Researcher: What is the target?

Modeller: It is subunit IIA of a PTS sugar transporter from Mammaliicoccus, possibly just one domain of the protein. All structures and binding outcomes here come from a prediction model, and none is measured.

Researcher: These are the sequences.

Target: MELKTKLNNKDDLLKFLNTQLKKRDLIHSGFIDSVEEREQHASTAYGNLVAIPHPVMPLAKQTFIYMITMEKPIAWDDKEVQIVFCLGLKKNTTINLEKMYQNLTDIINDYTKVLKLIEADTEEQFHKVFSP

Starting minibinder, 77 residues: MLTENEEKLGEFKADLIFQQLSEEAIEESREAYKKYGGAEAVRRLLKILKKYEDRMSEQDARLLREIERIIEEAERR

Folding the sequences together gives this model.
Amino acid sequence: MELKTKLNNKDDLLKFLNTQLKKRDLIHSGFIDSVEEREQHASTAYGNLVAIPHPVMPLAKQTFIYMITMEKPIAWDDKEVQIVFCLGLKKNTTINLEKMYQNLTDIINDYTKVLKLIEADTEEQFHKVFSP
Amino acid sequence: MLTENEEKLGEFKADLIFQQLSEEAIEESREAYKKYGGAEAVRRLLKILKKYEDRMSEQDARLLREIERIIEEAERR
Repeated sequence: MELKTKLNNKDDLLKFLNTQLKKRDLIHSGFIDSVEEREQHASTAYGNLVAIPHPVMPLAKQTFIYMITMEKPIAWDDKEVQIVFCLGLKKNTTINLEKMYQNLTDIINDYTKVLKLIEADTEEQFHKVFSP
Repeated sequence: MLTENEEKLGEFKADLIFQQLSEEAIEESREAYKKYGGAEAVRRLLKILKKYEDRMSEQDARLLREIERIIEEAERR
């Protein structure tokens, strides 16, 4: 995860994300292109400063949620975003998708929790709020 | 009518289901369709995924077409 980054716009964030995911060997070639294709269909900024970019194709080598917070909100289509949850699902993942979906939507709908996540200075602080 | 955010979250759930393209994912697609009332949301995702059909395995392409048939059947109701 990357806390309080100095990213200034959506395009820079997606480039940073691609670099980080490749460095960690989390994605196959084409992952970020699939994410960008999905963004062009409909924005994944869901309000309350949250975006959840994800691909349409199962191009992750492992199931992951890669978390980024920014020092300041950035413009993301017609909304502002300060926290990003990038999802990758491995083909035939064993993760409970319904539980993951509910956890993320609960965060999106709880602005106080979103602010606490954005304010976190350490991964430990972040996880105490994200996974209490 | 669903709010804009509820429609976008329904599309998000459909995205997660479709990435798993399996018999389980087909069944989850049926439930997502019923729950969200959104043949349109699922159809939009299928339109995107069909651009990648030639990069899929033959098994995955078959499963994608099966999901498409489920949506077409539901639209006739």

Where does the binder sit?

Modeller: Its first helix lies across a surface of target loops and helices. The middle includes the target's Y46, H54, L89 and Y101, next to a loop carrying P55, V56 and M57. Charged target residues such as R38 and E98 flank it.

Researcher: Take the mutation Q20Y. The binder's Q20, in the first helix, hydrogen-bonds to the backbone of the target's K90, N92 and T93. What is the predicted consequence for engagement?

Modeller: Probably weaker engagement. The variant has no reliable modelled position on the target. A glutamine amide can both donate and accept hydrogen bonds along a loop, and a bulky, rigid tyrosine presumably cannot reproduce that fit.

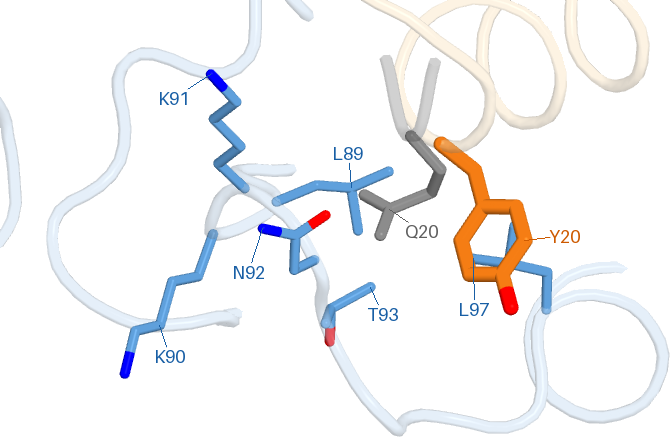
Q20Y beside the target's K90, N92 and T93, with the old side chain gray, the new one orange and target residues blue. The close-ups each come from a single predicted structure, whose polar contacts are dashed; the description keeps to bonds found in a majority of the models.

Researcher: The binder's E11, in the same helix, forms a salt bridge with the target's R38. How does E11K stack up against the best design so far, still the starting one?

Modeller: Behind it in predicted binding, and its placement is uncertain. The likely cost is that an attraction to R38 becomes a repulsion between positive charges.

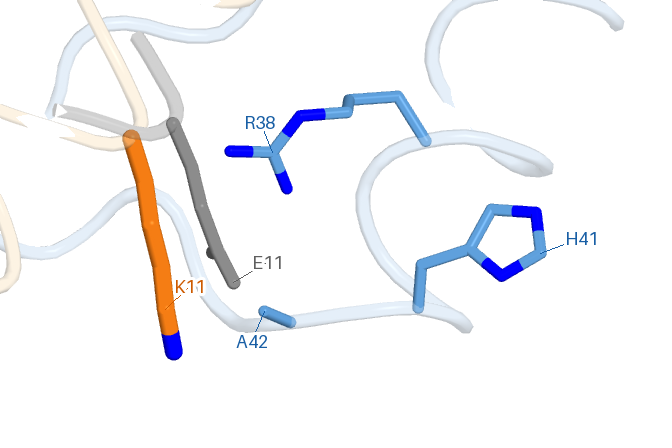
E11K near the target's R38, H41 and A42.

Researcher: The binder's K13 makes a salt bridge with the target's E98 and rests against its Y101. Where does the K13E variant land?

Modeller: Far below the best design so far, by prediction, with no dependable docking. Glutamate would put a negative charge near E98, and it offers a shorter carbon chain to lay against Y101. Either could contribute.

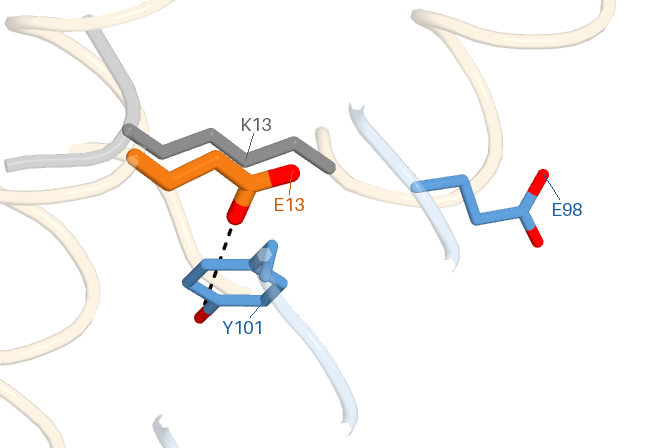
K13E with the target's E98 and Y101.

Researcher: Consider E11N, Y36R and L49Y together. On the binder, E11 pairs with the target's R38, Y36 is in a loop with no lasting target contact, and L49, in the third helix, touches the target's V56. What is the expected outcome?

Modeller: Binding is likely impaired, and the model cannot settle on an arrangement. Neutral asparagine gives up the salt bridge, and tyrosine may crowd V56, but the mutations cannot be judged separately.

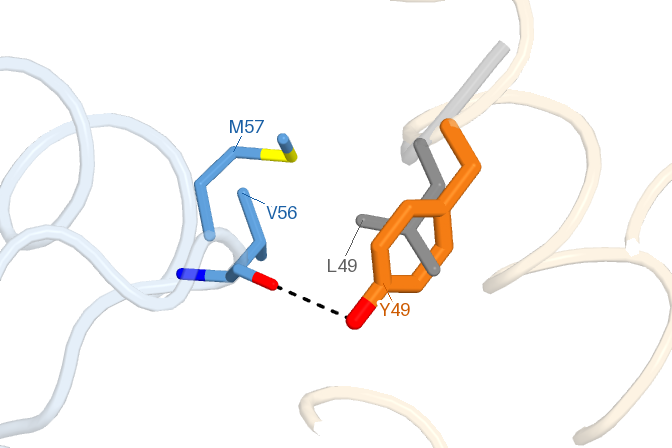
L49Y with the target's V56 and M57.

Researcher: The binder's F12 sits mid-interface among the target's Y46, I52, H54, L87, Y101 and L104. Does F12V improve binding?

Modeller: No, it is predicted to make binding worse, and the complex is poorly defined. Valine is probably too short for this largely hydrophobic pocket, and its branch next to the backbone suits a helix poorly.

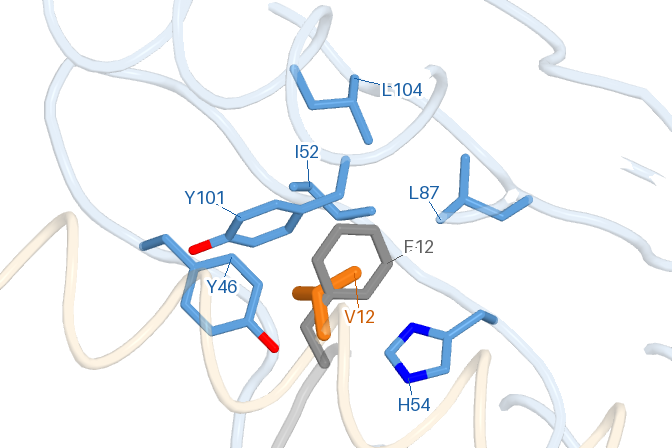
F12V among the target's Y46, I52, H54, L87, Y101 and L104.

Researcher: The binder's R44, in the third helix, leans on the target's H41. What happens to affinity with R44L?

Modeller: Predicted affinity falls, so the starting design stands. No trustworthy geometry emerges. Leucine may lack the reach to meet H41, though that contact alone explains little.

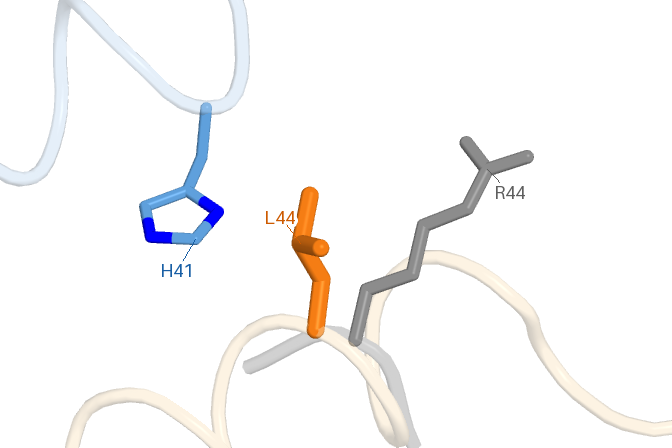
R44L beside the target's H41.

Researcher: Take L9Y, Q19M and Q59S together. The binder's L9 touches the target's Y46 and T105, with a backbone hydrogen bond to Y101. Its Q19 hydrogen-bonds to the backbone of the target's P55 and lies against M57 and L89. Its Q59, in the fourth helix, has no consistent contact. What do you predict for engagement?

Modeller: Probably much stronger engagement. This becomes the best design so far, and all three mutations carry forward. Y9 keeps the target's Y46 and T105, reaches I108 and hydrogen-bonds to N109. M19 nestles against the target's P55, V56, M57, P58 and L89, while S59 only grazes N96, L97 and E98.

Elsewhere, the binder's E4 gains a salt bridge with K79, and its K8 a hydrogen bond to the backbone of S43. Its K13 trades the E98 salt bridge for a hydrogen bond to Y101. Broader nonpolar packing at 9 and 19 is a plausible reason for the gain, but this variant cannot apportion the credit.

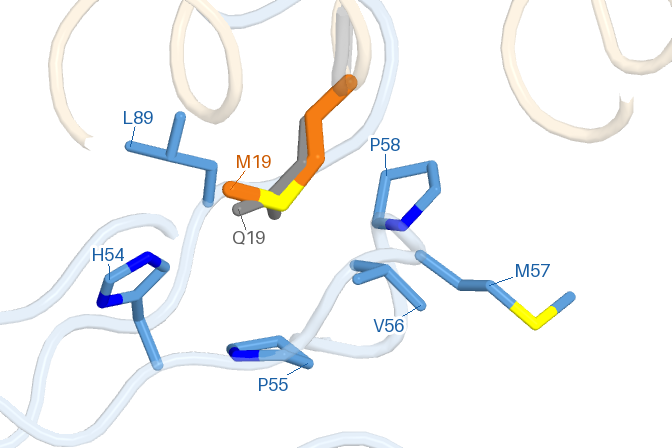
Q19M with the target's P55, V56, M57, P58 and L89.

Researcher: On that design, consider E4M, L16T and L63F. The binder's E4 pairs with the target's K79 but is also near the like-charged D78. Its L16 contacts the target's L89, M100 and Y101, and its L63, in the fourth helix, contacts L97, E98 and Y101. How does this variant stack up?

Modeller: Far behind in the prediction, with no clear way of docking. Methionine forfeits a salt bridge, threonine puts a small polar group on a greasy patch, and phenylalanine may be too bulky. Any of them could be responsible.

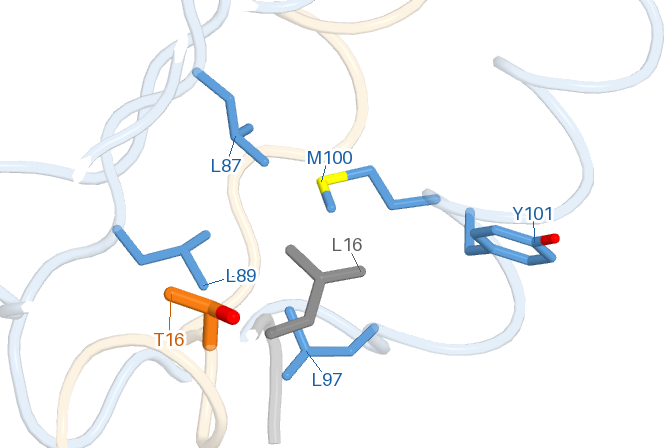
L16T, laid onto the earlier design's pose, with the target's L89, L97, M100 and Y101.

Researcher: The binder's M19 lies against the target's P55 to P58 stretch and L89. Where does M19Q alone land?

Modeller: Far below the best design so far in predicted binding, and without a settled placement. Y9 and S59 remain, so this isolates methionine as important in this design. The two side chains are similar in length, which suggests that the patch prefers a nonpolar tip to an amide.

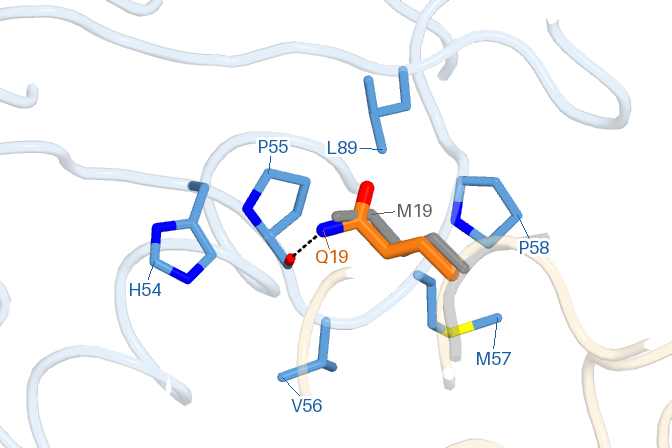
M19Q with the target's P55, V56, M57, P58 and L89.

Researcher: The binder's F12 now contacts the target's Y46, I52, H54, L87 and Y101. What outcome is expected for F12L?

Modeller: Binding is likely improved, and L12 is kept in the new best design so far. Of those partners, leucine retains only Y46 and Y101. The binder's K8 now rests on the target's A45 and exchanges a hydrogen bond to that residue's backbone for a backbone hydrogen bond with Y46. The binder's Q20 loses its bond to K90.

The contacts do not readily explain the gain. Leucine may let the helix seat more comfortably than phenylalanine does, while offering more reach and a better helical fit than the valine tried in the starting design.

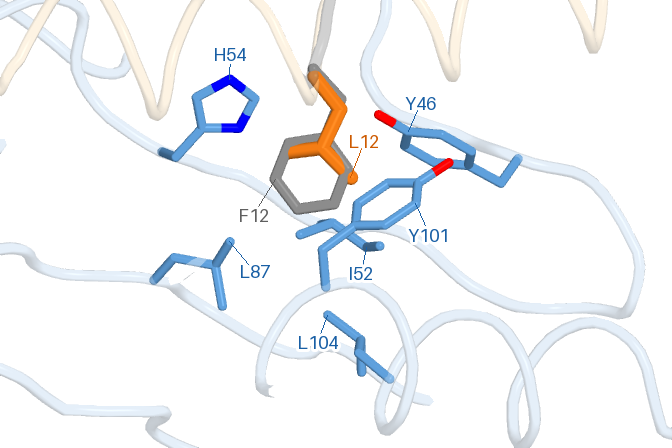
F12L among the target's Y46, I52, H54, L87, Y101 and L104.

Researcher: Consider K13R, M19Q and R62E. The binder's K13 touches and hydrogen-bonds to the target's Y101, and M19 covers the P55 to P58 stretch and L89. Its R62, in the fourth helix, lies against the target's E98 in a salt bridge. Does this combination improve binding?

Modeller: No, predicted binding is much worse, and the binder's position is unresolved. M19Q is already costly alone, and R62E would set acid against acid. The milder K13R cannot be assessed in this company.

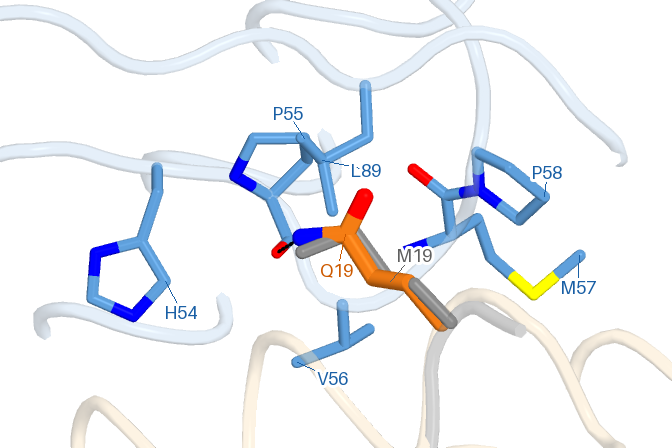
M19Q beside the target's P55, V56, M57, P58 and L89.

Researcher: Now Y9L, S59D and R62E. The binder's Y9 contacts the target's Y46, T105 and I108 and hydrogen-bonds to N109. Its S59 brushes N96 and E98, and its R62 pairs with E98. What happens to affinity?

Modeller: Predicted affinity falls sharply. L9 touches T105 and makes a backbone hydrogen bond to Y101, but loses Y46, I108 and N109. D59 only skims N96, and E62 hardly meets E98. New hydrogen bonds from the binder's N5, Q20 and L21 to the target's N109, K90 and K91 apparently do not compensate. Both the lost ring and the added negative charge near E98 are plausible causes.

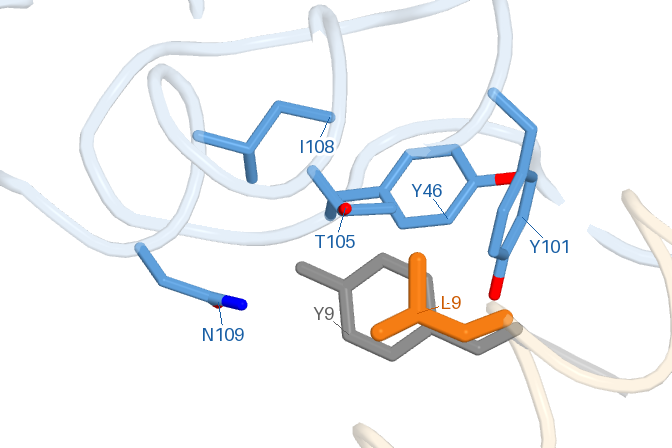
Y9L with the target's Y46, Y101, T105, I108 and N109.

Researcher: Take Y9R alone, replacing the tyrosine that spans the target's Y46, T105, I108 and N109. What is the predicted effect on engagement?

Modeller: Probably much weaker engagement, with no convincing bound arrangement. Arginine is long and can donate hydrogen bonds, but it is charged and flexible. This spot seems to favor a neutral ring with a polar tip.

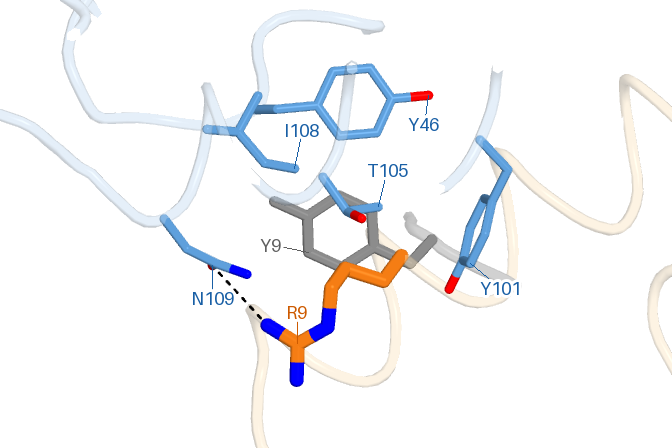
Y9R with the target's Y46, Y101, T105, I108 and N109.

Researcher: The binder's L16 sits against the target's L89, M100 and Y101. How does L16I stack up against the best design so far?

Modeller: Behind it in predicted binding. I16 keeps L89 and Y101 but touches L97 instead of M100. The binder's Q20 regains its bond to the target's K90 backbone, and its I26 meets M57. Since leucine and isoleucine are the same size and both nonpolar, shape probably matters. Isoleucine branches next to the backbone, as does the threonine tried here in combination.

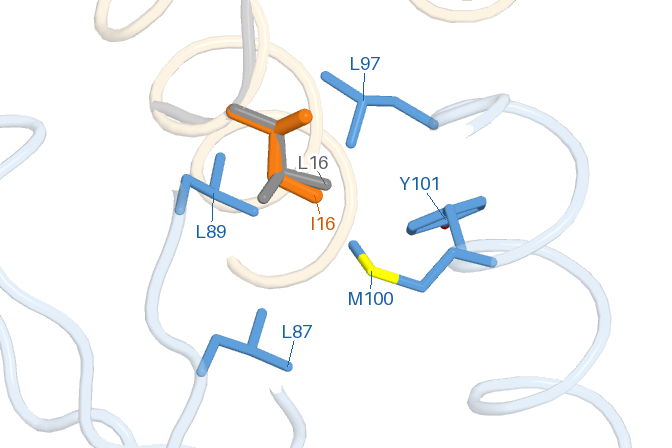
L16I with the target's L89, L97, M100 and Y101.

Researcher: Combine L16I, M19Q and R62E. In the best design so far, the binder's L16 meets the target's L89, M100 and Y101, M19 meets the P55 to P58 stretch and L89, and R62 pairs with E98. Where does this land?

Modeller: Far below that design, by prediction, and its docking is uncertain. L16I and M19Q each do harm alone, so the drop need not say anything about R62E.

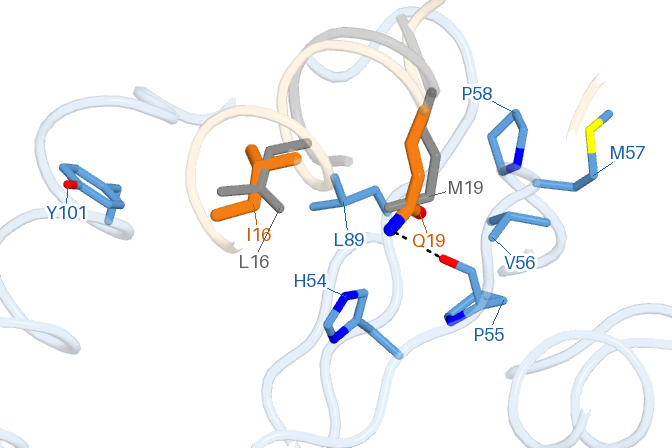
M19Q and L16I with the target's P55, V56, M57, P58, L89 and Y101.

Researcher: Take M19Q alone, this time in the design carrying L12, where methionine still contacts the target's P55, V56, M57, P58 and L89. What is the expected outcome?

Modeller: Binding is likely much impaired. Q19 hydrogen-bonds to the P55 backbone and still touches the other residues, and the binder's Q20 bonds to the K90 backbone. However, its K13 loses the hydrogen bond to the target's Y101, L16 loses contact with Y101, and Q20 leaves L97. The amide may shift the helix slightly, and its hydrogen bond probably fails to repay the cost of burying a polar group.

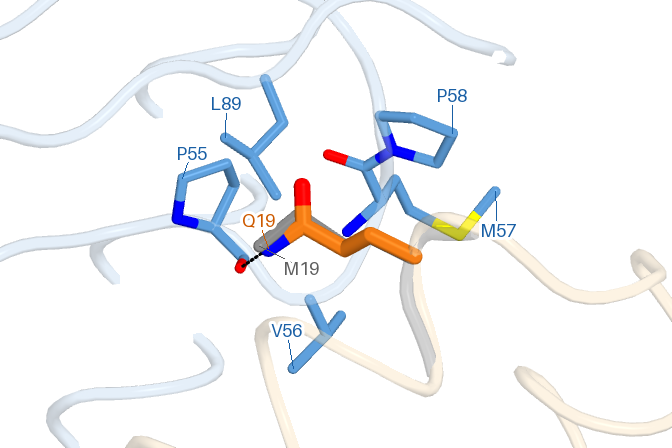
M19Q against the target's P55, V56, M57, P58 and L89.

Researcher: Which design is best overall?

Modeller: The one carrying L9Y, F12L, Q19M and Q59S. It is predicted to bind far better than the start, with a confidently modelled interface.

Final sequence: MLTENEEKYGELKADLIFMQLSEEAIEESREAYKKYGGAEAVRRLLKILKKYEDRMSESDARLLREIERIIEEAERR

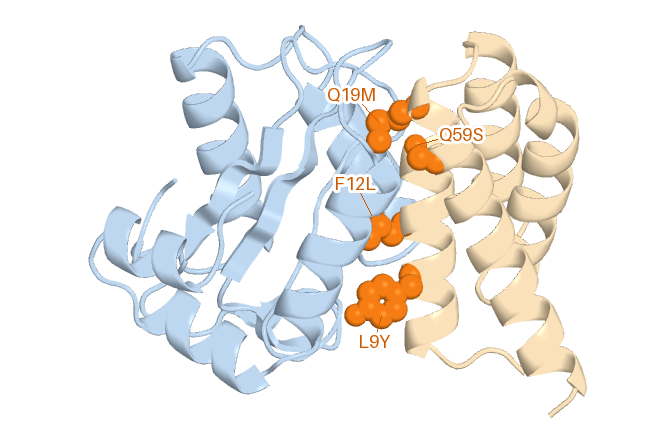
The whole final complex, with the target pale blue, the binder pale orange and side chains that differ from the start as orange spheres.

Researcher: What does this target want from a binder?

Modeller: The predictions favor a first helix with well-fitted, largely nonpolar side chains. That means tyrosine at binder position 9, reaching the target's I108 and N109, and leucine at 12, against Y46 and Y101. It also means leucine at 16, against L89, M100 and Y101, and methionine at 19, along P55 to P58.

Around that core, they favor keeping the binder's E11 opposite the target's R38, K13 beside Y101 and Q20 by the T93 loop. The final model also pairs the binder's D15 with R38, R30 with E37 and R62 with E98, though no variant tests these individually.

They disfavor arginine at 9, valine at 12, isoleucine at 16, glutamine at 19, tyrosine at 20, and charge reversals at 11 or 13. At the central pocket, the predicted preference is for the medium-sized leucine, even though phenylalanine touches more of the target.